Engineer: The target is the DnaD domain protein from Halalkalibacter, and the binder is a nanobody, numbered straight along its chain.
Target: MDLQQNQRKDSVTGLSEEEKVINYYETITLEKLLKERYEGSKLVKEDLEMIQELQSNFKLPDPVIKVLIDFVFITQDFQLPKFRIDQIASDWSRKKVSTVKQAMEFAKSELDYSRR
Starting binder: QVQLVESGGGLVQAGGSLRLSCAASGYDVIFNPMGWFRQAPGKEREGVAAMIIRFGATLYADSVKGRFTISRDKGKNTVYLQMDSLKPEDTATYYCAALLRSNLRSDPLHWGQGTQVTVSS

Modelled complex:
């Protein structure tokens, strides 16, 4: 409870770092997110098909899907392997992850566990 | 325009400690990985540590794990490298880097002028 109250706000924008991240994923389109991650490169057909399957097969909100994609991209050396996407999407669907905040918390927890 | 300014380098005896600082401007550290690279004379540049702030993720080269710690001031565009238990092998020019990718093998998108770290026996 008290941990949430200790977040600092950016005095320039009035948003905490957490709020800036939430707003980013809530407002960015999937197309713009992909362009930023694939800067100077083209998405391949297999990546686009896998993302469409993710949107169709796992009842996850669009902002949560954006967090999932970004997390896998970062942790899988800038690749989007289907097995890892499916693993995380299944897990987050089972846990009913429905907000960016929840998705970020689960992503951070996954990293801490795997670094052990 | 992105600017990265390193500081904190110097001469230290083996077993000692140094703390490097990187002030970033024109760059939002929350959404872009930040890291440290180093290059010793006659050797290739190598990645040392990286940080992805929004996920709280850190990555270290095997040669520095347990001795070096990357960190930041929350709410500021300043990243640090705490270097403990320094060895002569750590002697190099250390560069702060803005990364496109959160790995230590990719070339950095931007990097600074570097700061010298010399570890004597």
């Amino acid at each position: 409870m008290d941990l949430q109250q200790n977040q600092r706000k950016d005095s320039v924008t009035g948003l905490s770092e957490e709020e800036k991240v939430i707003n980013y994923y809530e407002t960015i389109t999937l197309e713009k997110l992909l362009k930023e991650r694939y800067e100077g490169s083209k998405l391949v057909k297999e990546d686009l098909e896998m993302i469409q399957e993710l949107q169709s097969n796992f009842k996850l909100p669009d902002p949560v899907i954006k967090v999932l994609i970004d997390f896998v991209f970062i942790t899988q050396d800038f690749q989007l392997p289907k097995f890892r996407i499916d693993q995380i999407a299944s897990d987050w669907s089972r846990k009913k992850v429905s907000t960016v905040k929840q998705a970020m918390e689960f992503a951070k927890s996954e990293l801490d566990y795997s670094r052990r | 325009q992105v600017q990265l300014v390193e500081s904190g380098g110097g001469l230290v005896q083996a077993g000692g400690s140094l703390r490097l600082s990187c002030a970033a401007s024109g760059y939002d550290v929350i959404f872009n990985p930040m890291g440290w690279f180093r290059q010793a004379p006659g050797k290739e540049r190598e990645g040392v540590a990286a940080m992805i702030i929004r996920f709280g993720a850190t990555l270290y080269a095997d040669s520095v794990k347990g001795r070096f710690t990357i960190s930041r001031d929350k709410g500021k565009n300043t990243v640090y490298l705490q270097m403990d238990s320094l060895k002569p092998e750590d002697t190099a020019t250390y560069y702060c880097a803005a990364l496109l990718r959160s790995n230590l093998r990719s070339d950095p998108l931007h990097w600074g002028q570097g700061t010298q770290v010399t570890v004597s026996s």
Every structure here, and every gain, loss or standstill in binding, is a computed estimate, not a measurement.

Engineer: Start with CDR3. Is R101K tolerated without loss of affinity?

Analyst: Yes, it is predicted to be tolerated, with affinity about unchanged. In the starting design, the binder's R101 lies against the target's F78, and K101 does the same. The likely reason is that lysine keeps both the positive charge and a long, flexible chain, so little changes at this contact. With no gain to bank, the starting design remains the current lead and keeps R101.

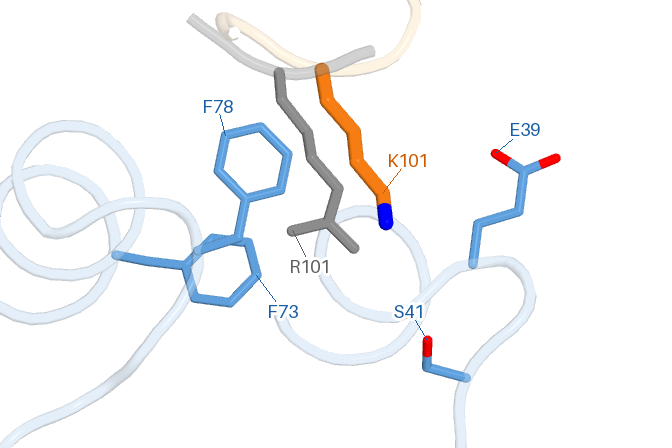
R101K beside the target's E39, S41, F73 and F78, with the old side chain gray, the new one orange and the target's residues blue. Dashes in these pictures mark polar contacts in a single prediction; the discussion ignores those that don't recur across predictions.

Engineer: Next is CDR2, where the binder's I52 rests on the target's I74. Would I52T hurt how this binder sticks to the target?

Analyst: Yes, it's predicted to hurt, and by a large margin. I52 makes a nonpolar contact with I74, while the threonine variant settles into no dependable binding pose, so its own contacts can't be read. Threonine is smaller and more polar than isoleucine, but losing one modest contact doesn't explain so big a drop. I'd leave the cause open. I52 stays in the current lead.

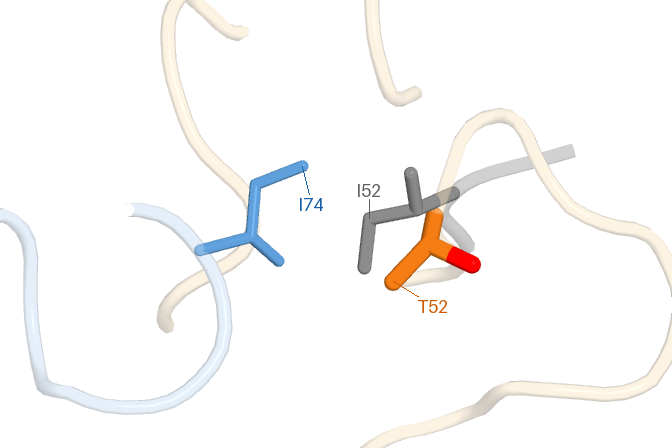
I52T near the target's I74, with the variant laid onto the earlier design's pose.

Engineer: Back to CDR3. S102 hydrogen-bonds through its side chain to the backbone of the target's I74 and also touches that residue. Is the S102V variant a stronger or weaker binder than the current lead?

Analyst: Stronger, by prediction, and plainly so. Valine can't make the side-chain hydrogen bond, but V102 is modelled with a backbone-to-backbone hydrogen bond to I74 instead. Nearby, the binder's R54 now reaches the target's V21, A57 touches L111, and R101 moves from F78 to F73. My inference is that a nonpolar side chain suits this largely nonpolar patch better than serine's hydroxyl. S102V is carried forward as the current lead.

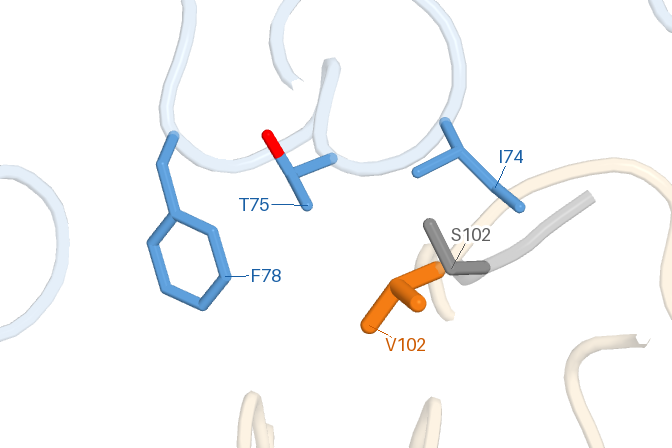
S102V near the target's I74, T75 and F78.

Engineer: Now a pair: I53M in CDR2 and N103Y in CDR3. Does I53M + N103Y cost us anything in binding to the target?

Analyst: Yes, much of the binding is predicted to be lost. Neither original residue does much in the current lead: I53 has no lasting contact with the target, and N103 only grazes D77. With both replacements in place, the model finds no pose it can rely on. Tyrosine is far bulkier than asparagine, so crowding near D77 is one possible cause, but the two changes were never separated. The current lead keeps I53 and N103.

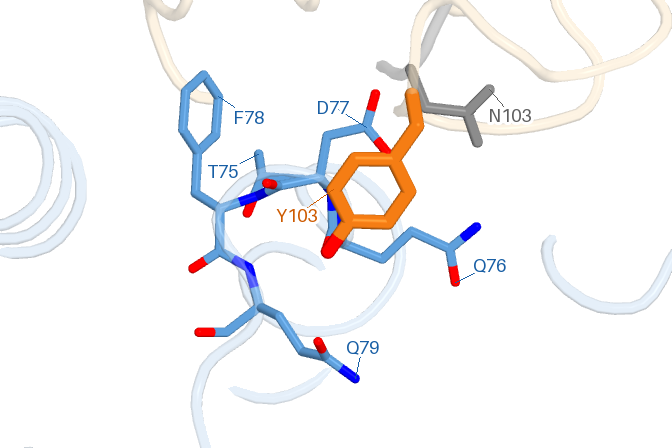
N103Y near the target's T75, Q76, D77, F78 and Q79, with the variant laid onto the earlier design's pose.

Engineer: Two neighbours in CDR2, then: R54F + F55G. Could you say whether that is a favourable change for binding the target?

Analyst: No, it's predicted to be strongly unfavourable. In the current lead, R54 forms a salt bridge with the target's D70, hydrogen-bonds to Y25, and lies against V21, Y25 and M104, despite sitting close to the like-charged R37. F55 fills a patch made by D70, F71, M104 and A107. The variant has no trustworthy pose. Together the replacements remove a positive charge facing D70 and a large aromatic ring, which probably accounts for the loss, though not for how it divides between them. Both original residues stay.

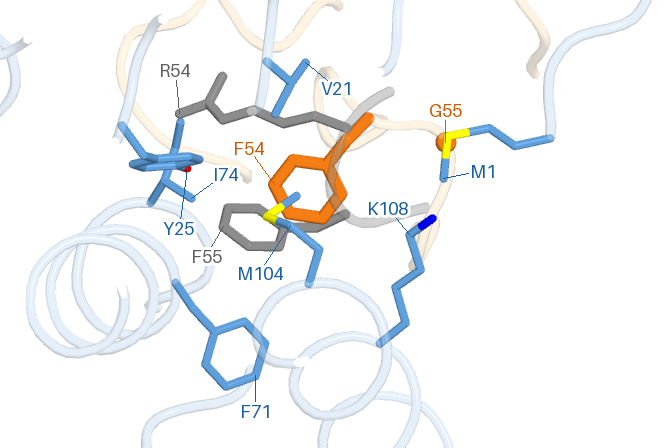
R54F + F55G near the target's M1, V21, Y25, F71, I74, M104 and K108, with the variant laid onto the earlier design's pose.

Engineer: What about CDR1 and CDR2 together? I30 touches the target's E17, and I52 still rests on I74. Is I30L + I52D tolerated without loss of affinity?

Analyst: Yes, and predicted affinity even improves, by a plain margin. L30 keeps the contact with E17 and adds K20 and V21. D52 still lies against I74, and the binder's F55 picks up V67. The wider contact of L30 may be what helps, but the pair wasn't split, so neither replacement gets the credit. D52 also shows that polarity alone can't be what sank threonine at this position. Both replacements are carried forward in the new current lead.

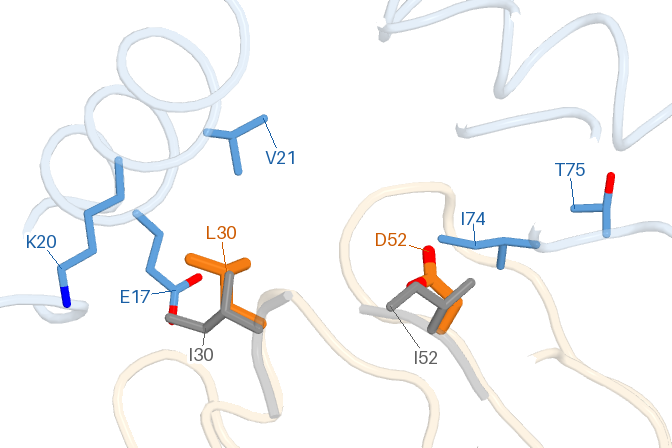
I30L + I52D near the target's E17, K20, V21, I74 and T75.

Engineer: Four at once now: L30Q + F31Y in CDR1, G56L in CDR2 and V102I in CDR3. Would L30Q + F31Y + G56L + V102I hurt how this binder sticks to the target?

Analyst: Yes, it's predicted to hurt badly. In the current lead, L30 covers E17, K20 and V21, F31 covers K20, V21 and Y24, G56 only brushes L111, and V102 holds its backbone hydrogen bond to I74. No clear pose emerges for the variant. Putting polar glutamine in place of leucine next to the target's V21 is a plausible contributor, but with four changes made together, the blame can't be assigned. The current lead stands as it was.

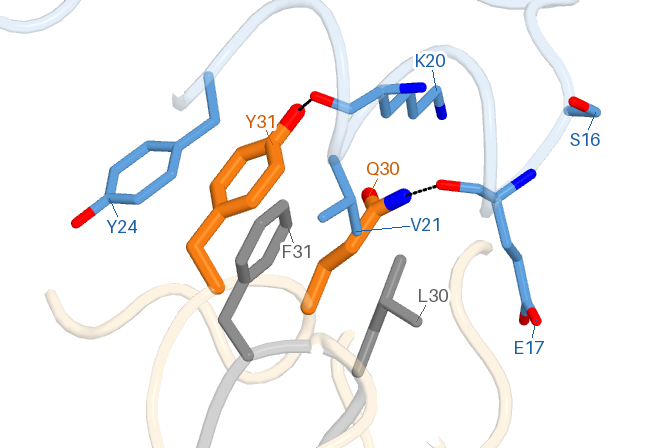
L30Q and F31Y near the target's S16, E17, K20, V21 and Y24.

Engineer: A single CDR3 replacement next. L100 lies against the target's F73. Is the L100I variant a stronger or weaker binder than the current lead?

Analyst: Neither; it's predicted to be about on par. I100 keeps the contact with F73, and the neighbouring R101 gains a side-chain hydrogen bond to the backbone of the target's Q76. Leucine and isoleucine match in size and nonpolar character, which probably explains the even result. The extra hydrogen bond brings no visible benefit. L100 is kept.

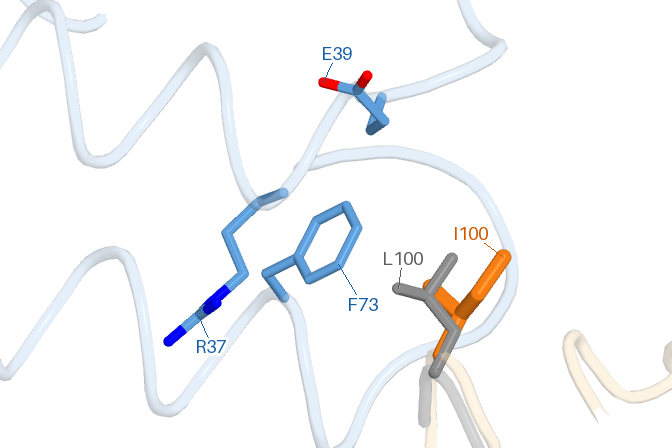
L100I near the target's R37, E39 and F73.

Engineer: Then F55V in CDR2 with R105Y in CDR3. Does F55V + R105Y cost us anything in binding to the target?

Analyst: Yes, a large loss of binding is predicted. F55 lies across V67, D70, F71, M104 and A107 in the current lead, whereas R105 has no lasting contact there. The variant gives no pose worth reading. Valine is much smaller than phenylalanine and has no ring, so it probably leaves that patch poorly filled. R105Y could still share the blame. F55 and R105 stay.

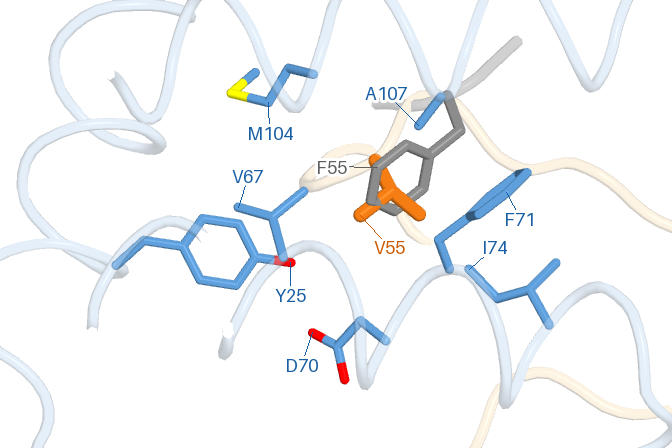
F55V near the target's Y25, V67, D70, F71, I74, M104 and A107.

Engineer: A57 sits late in CDR2, touching the target's L111. Is A57S a favourable change for binding the target?

Analyst: No, it's unfavourable, with a large predicted loss from this one replacement. S57 no longer holds a steady contact with the target, and the whole binder shifts. R54 loses V21, the backbone of G75 loses its hydrogen bond to E17, and R101 loses I74. Serine is close to alanine in size but polar, so it probably suits the nonpolar L111 less well. That alone seems a small cause for so large an effect, and why the pose moves is unclear. A57 stays in the current lead.

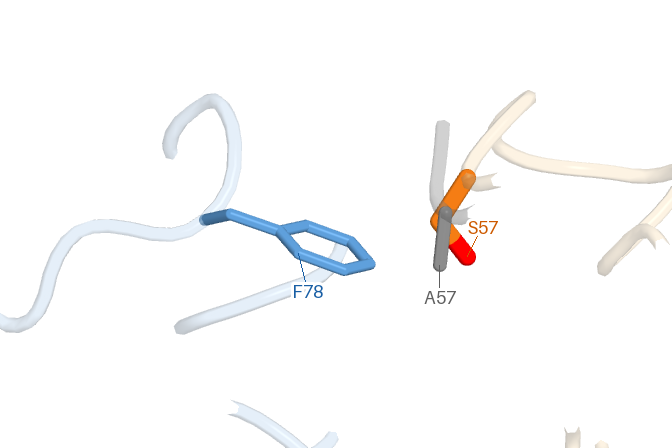
A57S near the target's F78, with the old binder laid onto the new pose.

Engineer: Another set of four, spread over all three loops: L30I + F55R + T58F + R105Y. Is it tolerated without loss of affinity?

Analyst: No, much of the affinity is predicted to be lost. L30 and F55 carry broad contacts in the current lead, on E17, K20 and V21 and on V67, D70, F71, M104 and A107 respectively. T58 just grazes R115, and R105 touches nothing steadily. The variant's pose is too uncertain to interpret. F55R puts a charge where a nonpolar ring sat among mostly nonpolar residues, which is a likely contributor, but nothing here isolates it. None of the four is adopted.

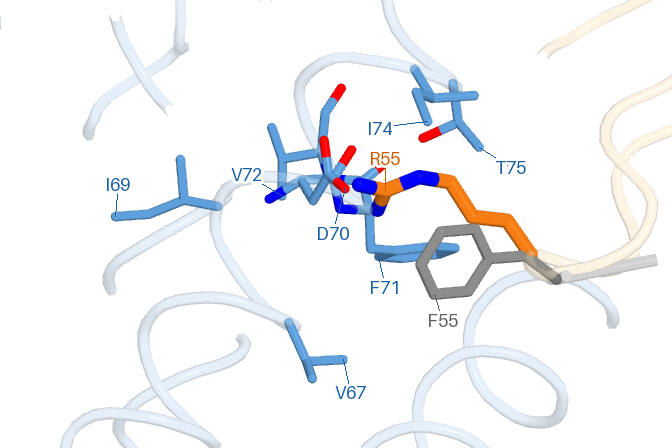
F55R near the target's V67, I69, D70, F71, V72, I74 and T75, with the variant laid onto the earlier design's pose.

Engineer: F31 lies on the target's K20, V21 and Y24, and L100 on F73. Would F31R + L100W hurt how this binder sticks to the target?

Analyst: Yes, a large drop is predicted, even though the model does show new contacts. R31 forms a salt bridge with the target's E36 but gives up K20, V21 and Y24. W100 leaves F73 for Y38 and E39. Elsewhere, F55 gains I74, while R101 gains a salt bridge with D77 and loses F73. A plausible reading is that a charged side chain at 31 can't replace the nonpolar cover over V21 and Y24, though L100W may be as much to blame. F31 and L100 are retained.

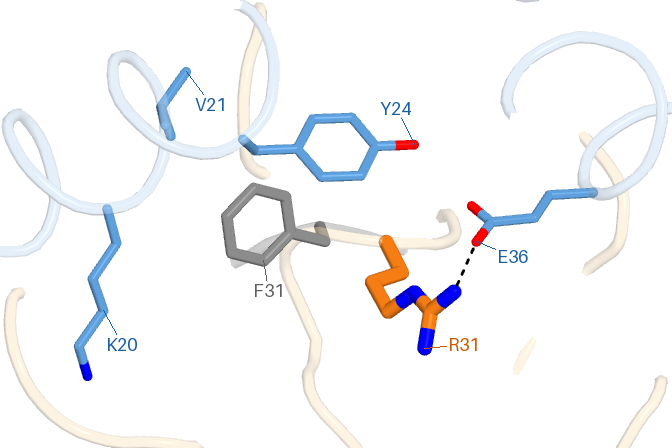
F31R near the target's K20, V21, Y24 and E36.

Engineer: Consider A57P with R105E, one in CDR2 and one in CDR3. Is the A57P + R105E variant a stronger or weaker binder than the current lead?

Analyst: Weaker, by a wide predicted margin. A57 touches L111 in the current lead, and R105 has no steady contact. With both replaced, the binding pose can't be pinned down. R105E reverses a charge in the loop that faces the target's acidic D77, so repulsion may contribute. A57P changes a position that has already proved sensitive, and the two effects can't be told apart. The current lead is unchanged.

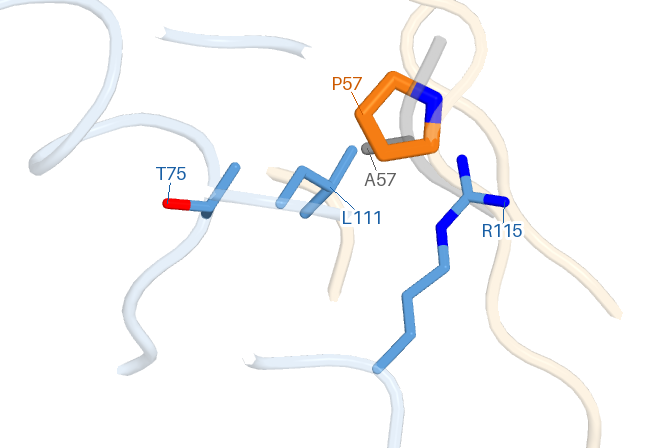
A57P near the target's T75, L111 and R115, with the variant laid onto the earlier design's pose.

Engineer: Now R54 by itself. Does R54G cost us anything in binding to the target?

Analyst: Yes, binding is predicted to fall sharply, and here a single replacement is responsible. R54 pairs with D70, hydrogen-bonds to Y25 and lies on V21 and M104. Glycine has no side chain to do any of that, which is the likely reason for the loss, and no reliable pose remains. R54 is kept.

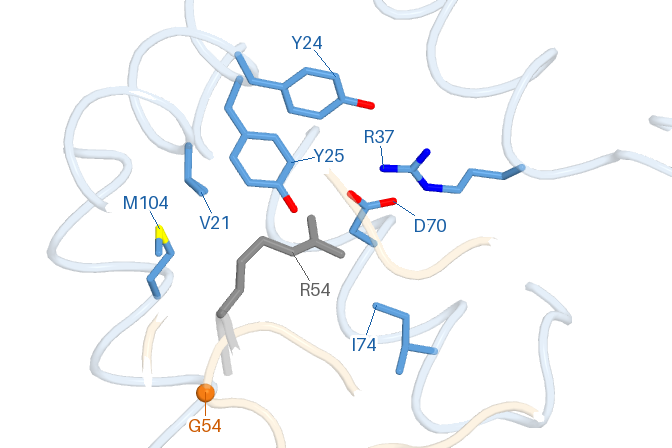
R54G near the target's V21, Y24, Y25, R37, D70, I74 and M104.

Engineer: And two larger aromatics side by side in CDR2, F55W + G56Y: is that a favourable change for binding the target?

Analyst: No, it's predicted to be strongly unfavourable. F55 already covers V67, D70, F71, M104 and A107, and G56 merely brushes L111. The variant yields no settled pose. Both new side chains are bigger than the old ones, so crowding is a reasonable suspicion, but the pair doesn't show which one matters more. F55 and G56 remain.

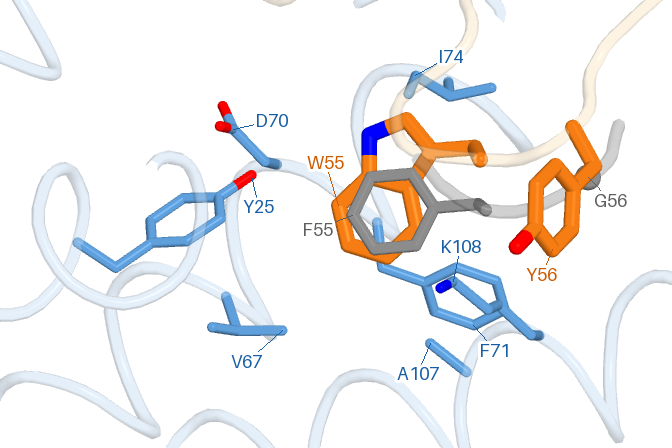
F55W + G56Y near the target's Y25, V67, D70, F71, I74, A107 and K108.

Engineer: One more group, covering CDR1 and CDR2: F31L + R54K + G56D + A57I. Is it tolerated without loss of affinity?

Analyst: Yes, and affinity is predicted to improve plainly. L31 keeps V21 and Y24, gives up K20 and gains a backbone hydrogen bond to R37. K54 keeps the salt bridge with D70 and lies on V21, Y25 and M104, though the hydrogen bond to Y25 is gone. D56 only grazes K108, and I57 still touches L111. F55 also regains I74, and the side chain of R101 hydrogen-bonds to the backbone of Q76. The replacements largely preserve the character of the key contacts, nonpolar at 31 and 57 and positive at 54, which may be why they are accepted. Which of them brings the gain is unknown. All four go into the current lead.

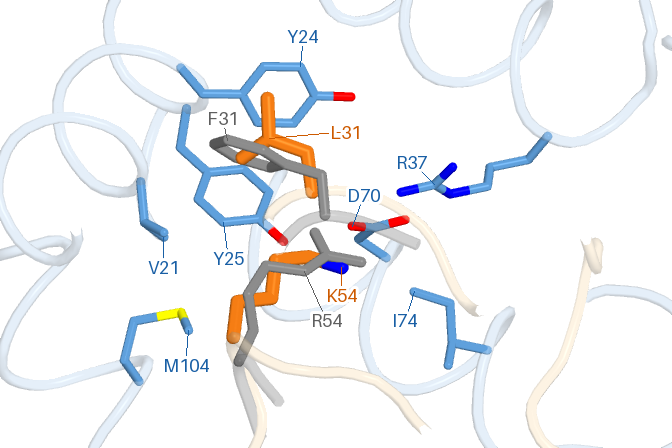
R54K and F31L near the target's V21, Y24, Y25, R37, D70, I74 and M104.

Engineer: Which design comes out best overall?

Analyst: This last one, predicted to bind far better than the starting design. It carries I30L, F31L, I52D, R54K, G56D, A57I and S102V. In its model, R105 also has its salt bridge with D77 again.
Final binder: QVQLVESGGGLVQAGGSLRLSCAASGYDVLLNPMGWFRQAPGKEREGVAAMDIKFDITLYADSVKGRFTISRDKGKNTVYLQMDSLKPEDTATYYCAALLRVNLRSDPLHWGQGTQVTVSS

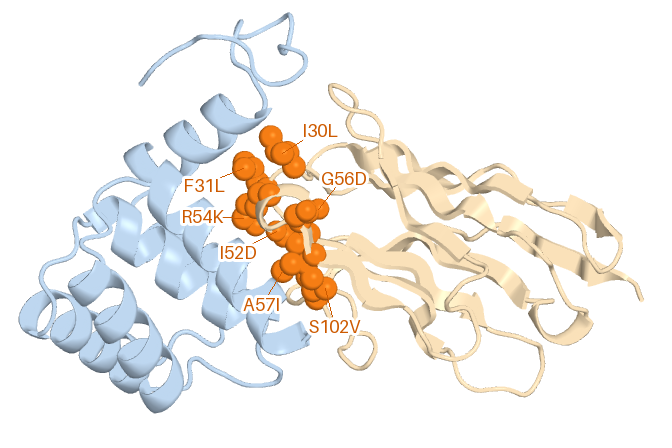
The whole final complex, with the target pale blue, the binder pale orange and the side chains that differ from the start shown as orange spheres.

Engineer: So what does this target want from a binder?

Analyst: The predictions favor a mostly nonpolar surface with a few well-placed charges. In CDR1, positions 30 and 31 cover the helix around the target's E17, V21 and Y24. Leucine serves at both, while the polar or charged replacements there appear only in losing combinations.

In CDR2, position 54 needs a long, positively charged side chain to meet D70. Arginine and lysine both work, and glycine alone is enough to lose binding. Position 55 looks best as phenylalanine, lying among V67, F71, I74, M104 and A107. Glycine, valine, arginine and tryptophan all came with losses, though always alongside other changes. Position 57 favors a nonpolar side chain against L111: alanine and isoleucine are accepted, serine is not, and proline is doubtful. Position 52 follows no simple rule, since aspartate sits in a winning pair while threonine fails alone.

In CDR3, valine at 102 is favored over serine beside I74. Position 100 accepts leucine or isoleucine against this surface, and 101 accepts arginine or lysine. Keeping arginine at 105, near D77, is the cautious choice, because its replacements were tested only in losing combinations.

What to avoid, then, is removing the positive charge at 54, putting a polar residue at 57, or disturbing the phenylalanine at 55 without a strong reason.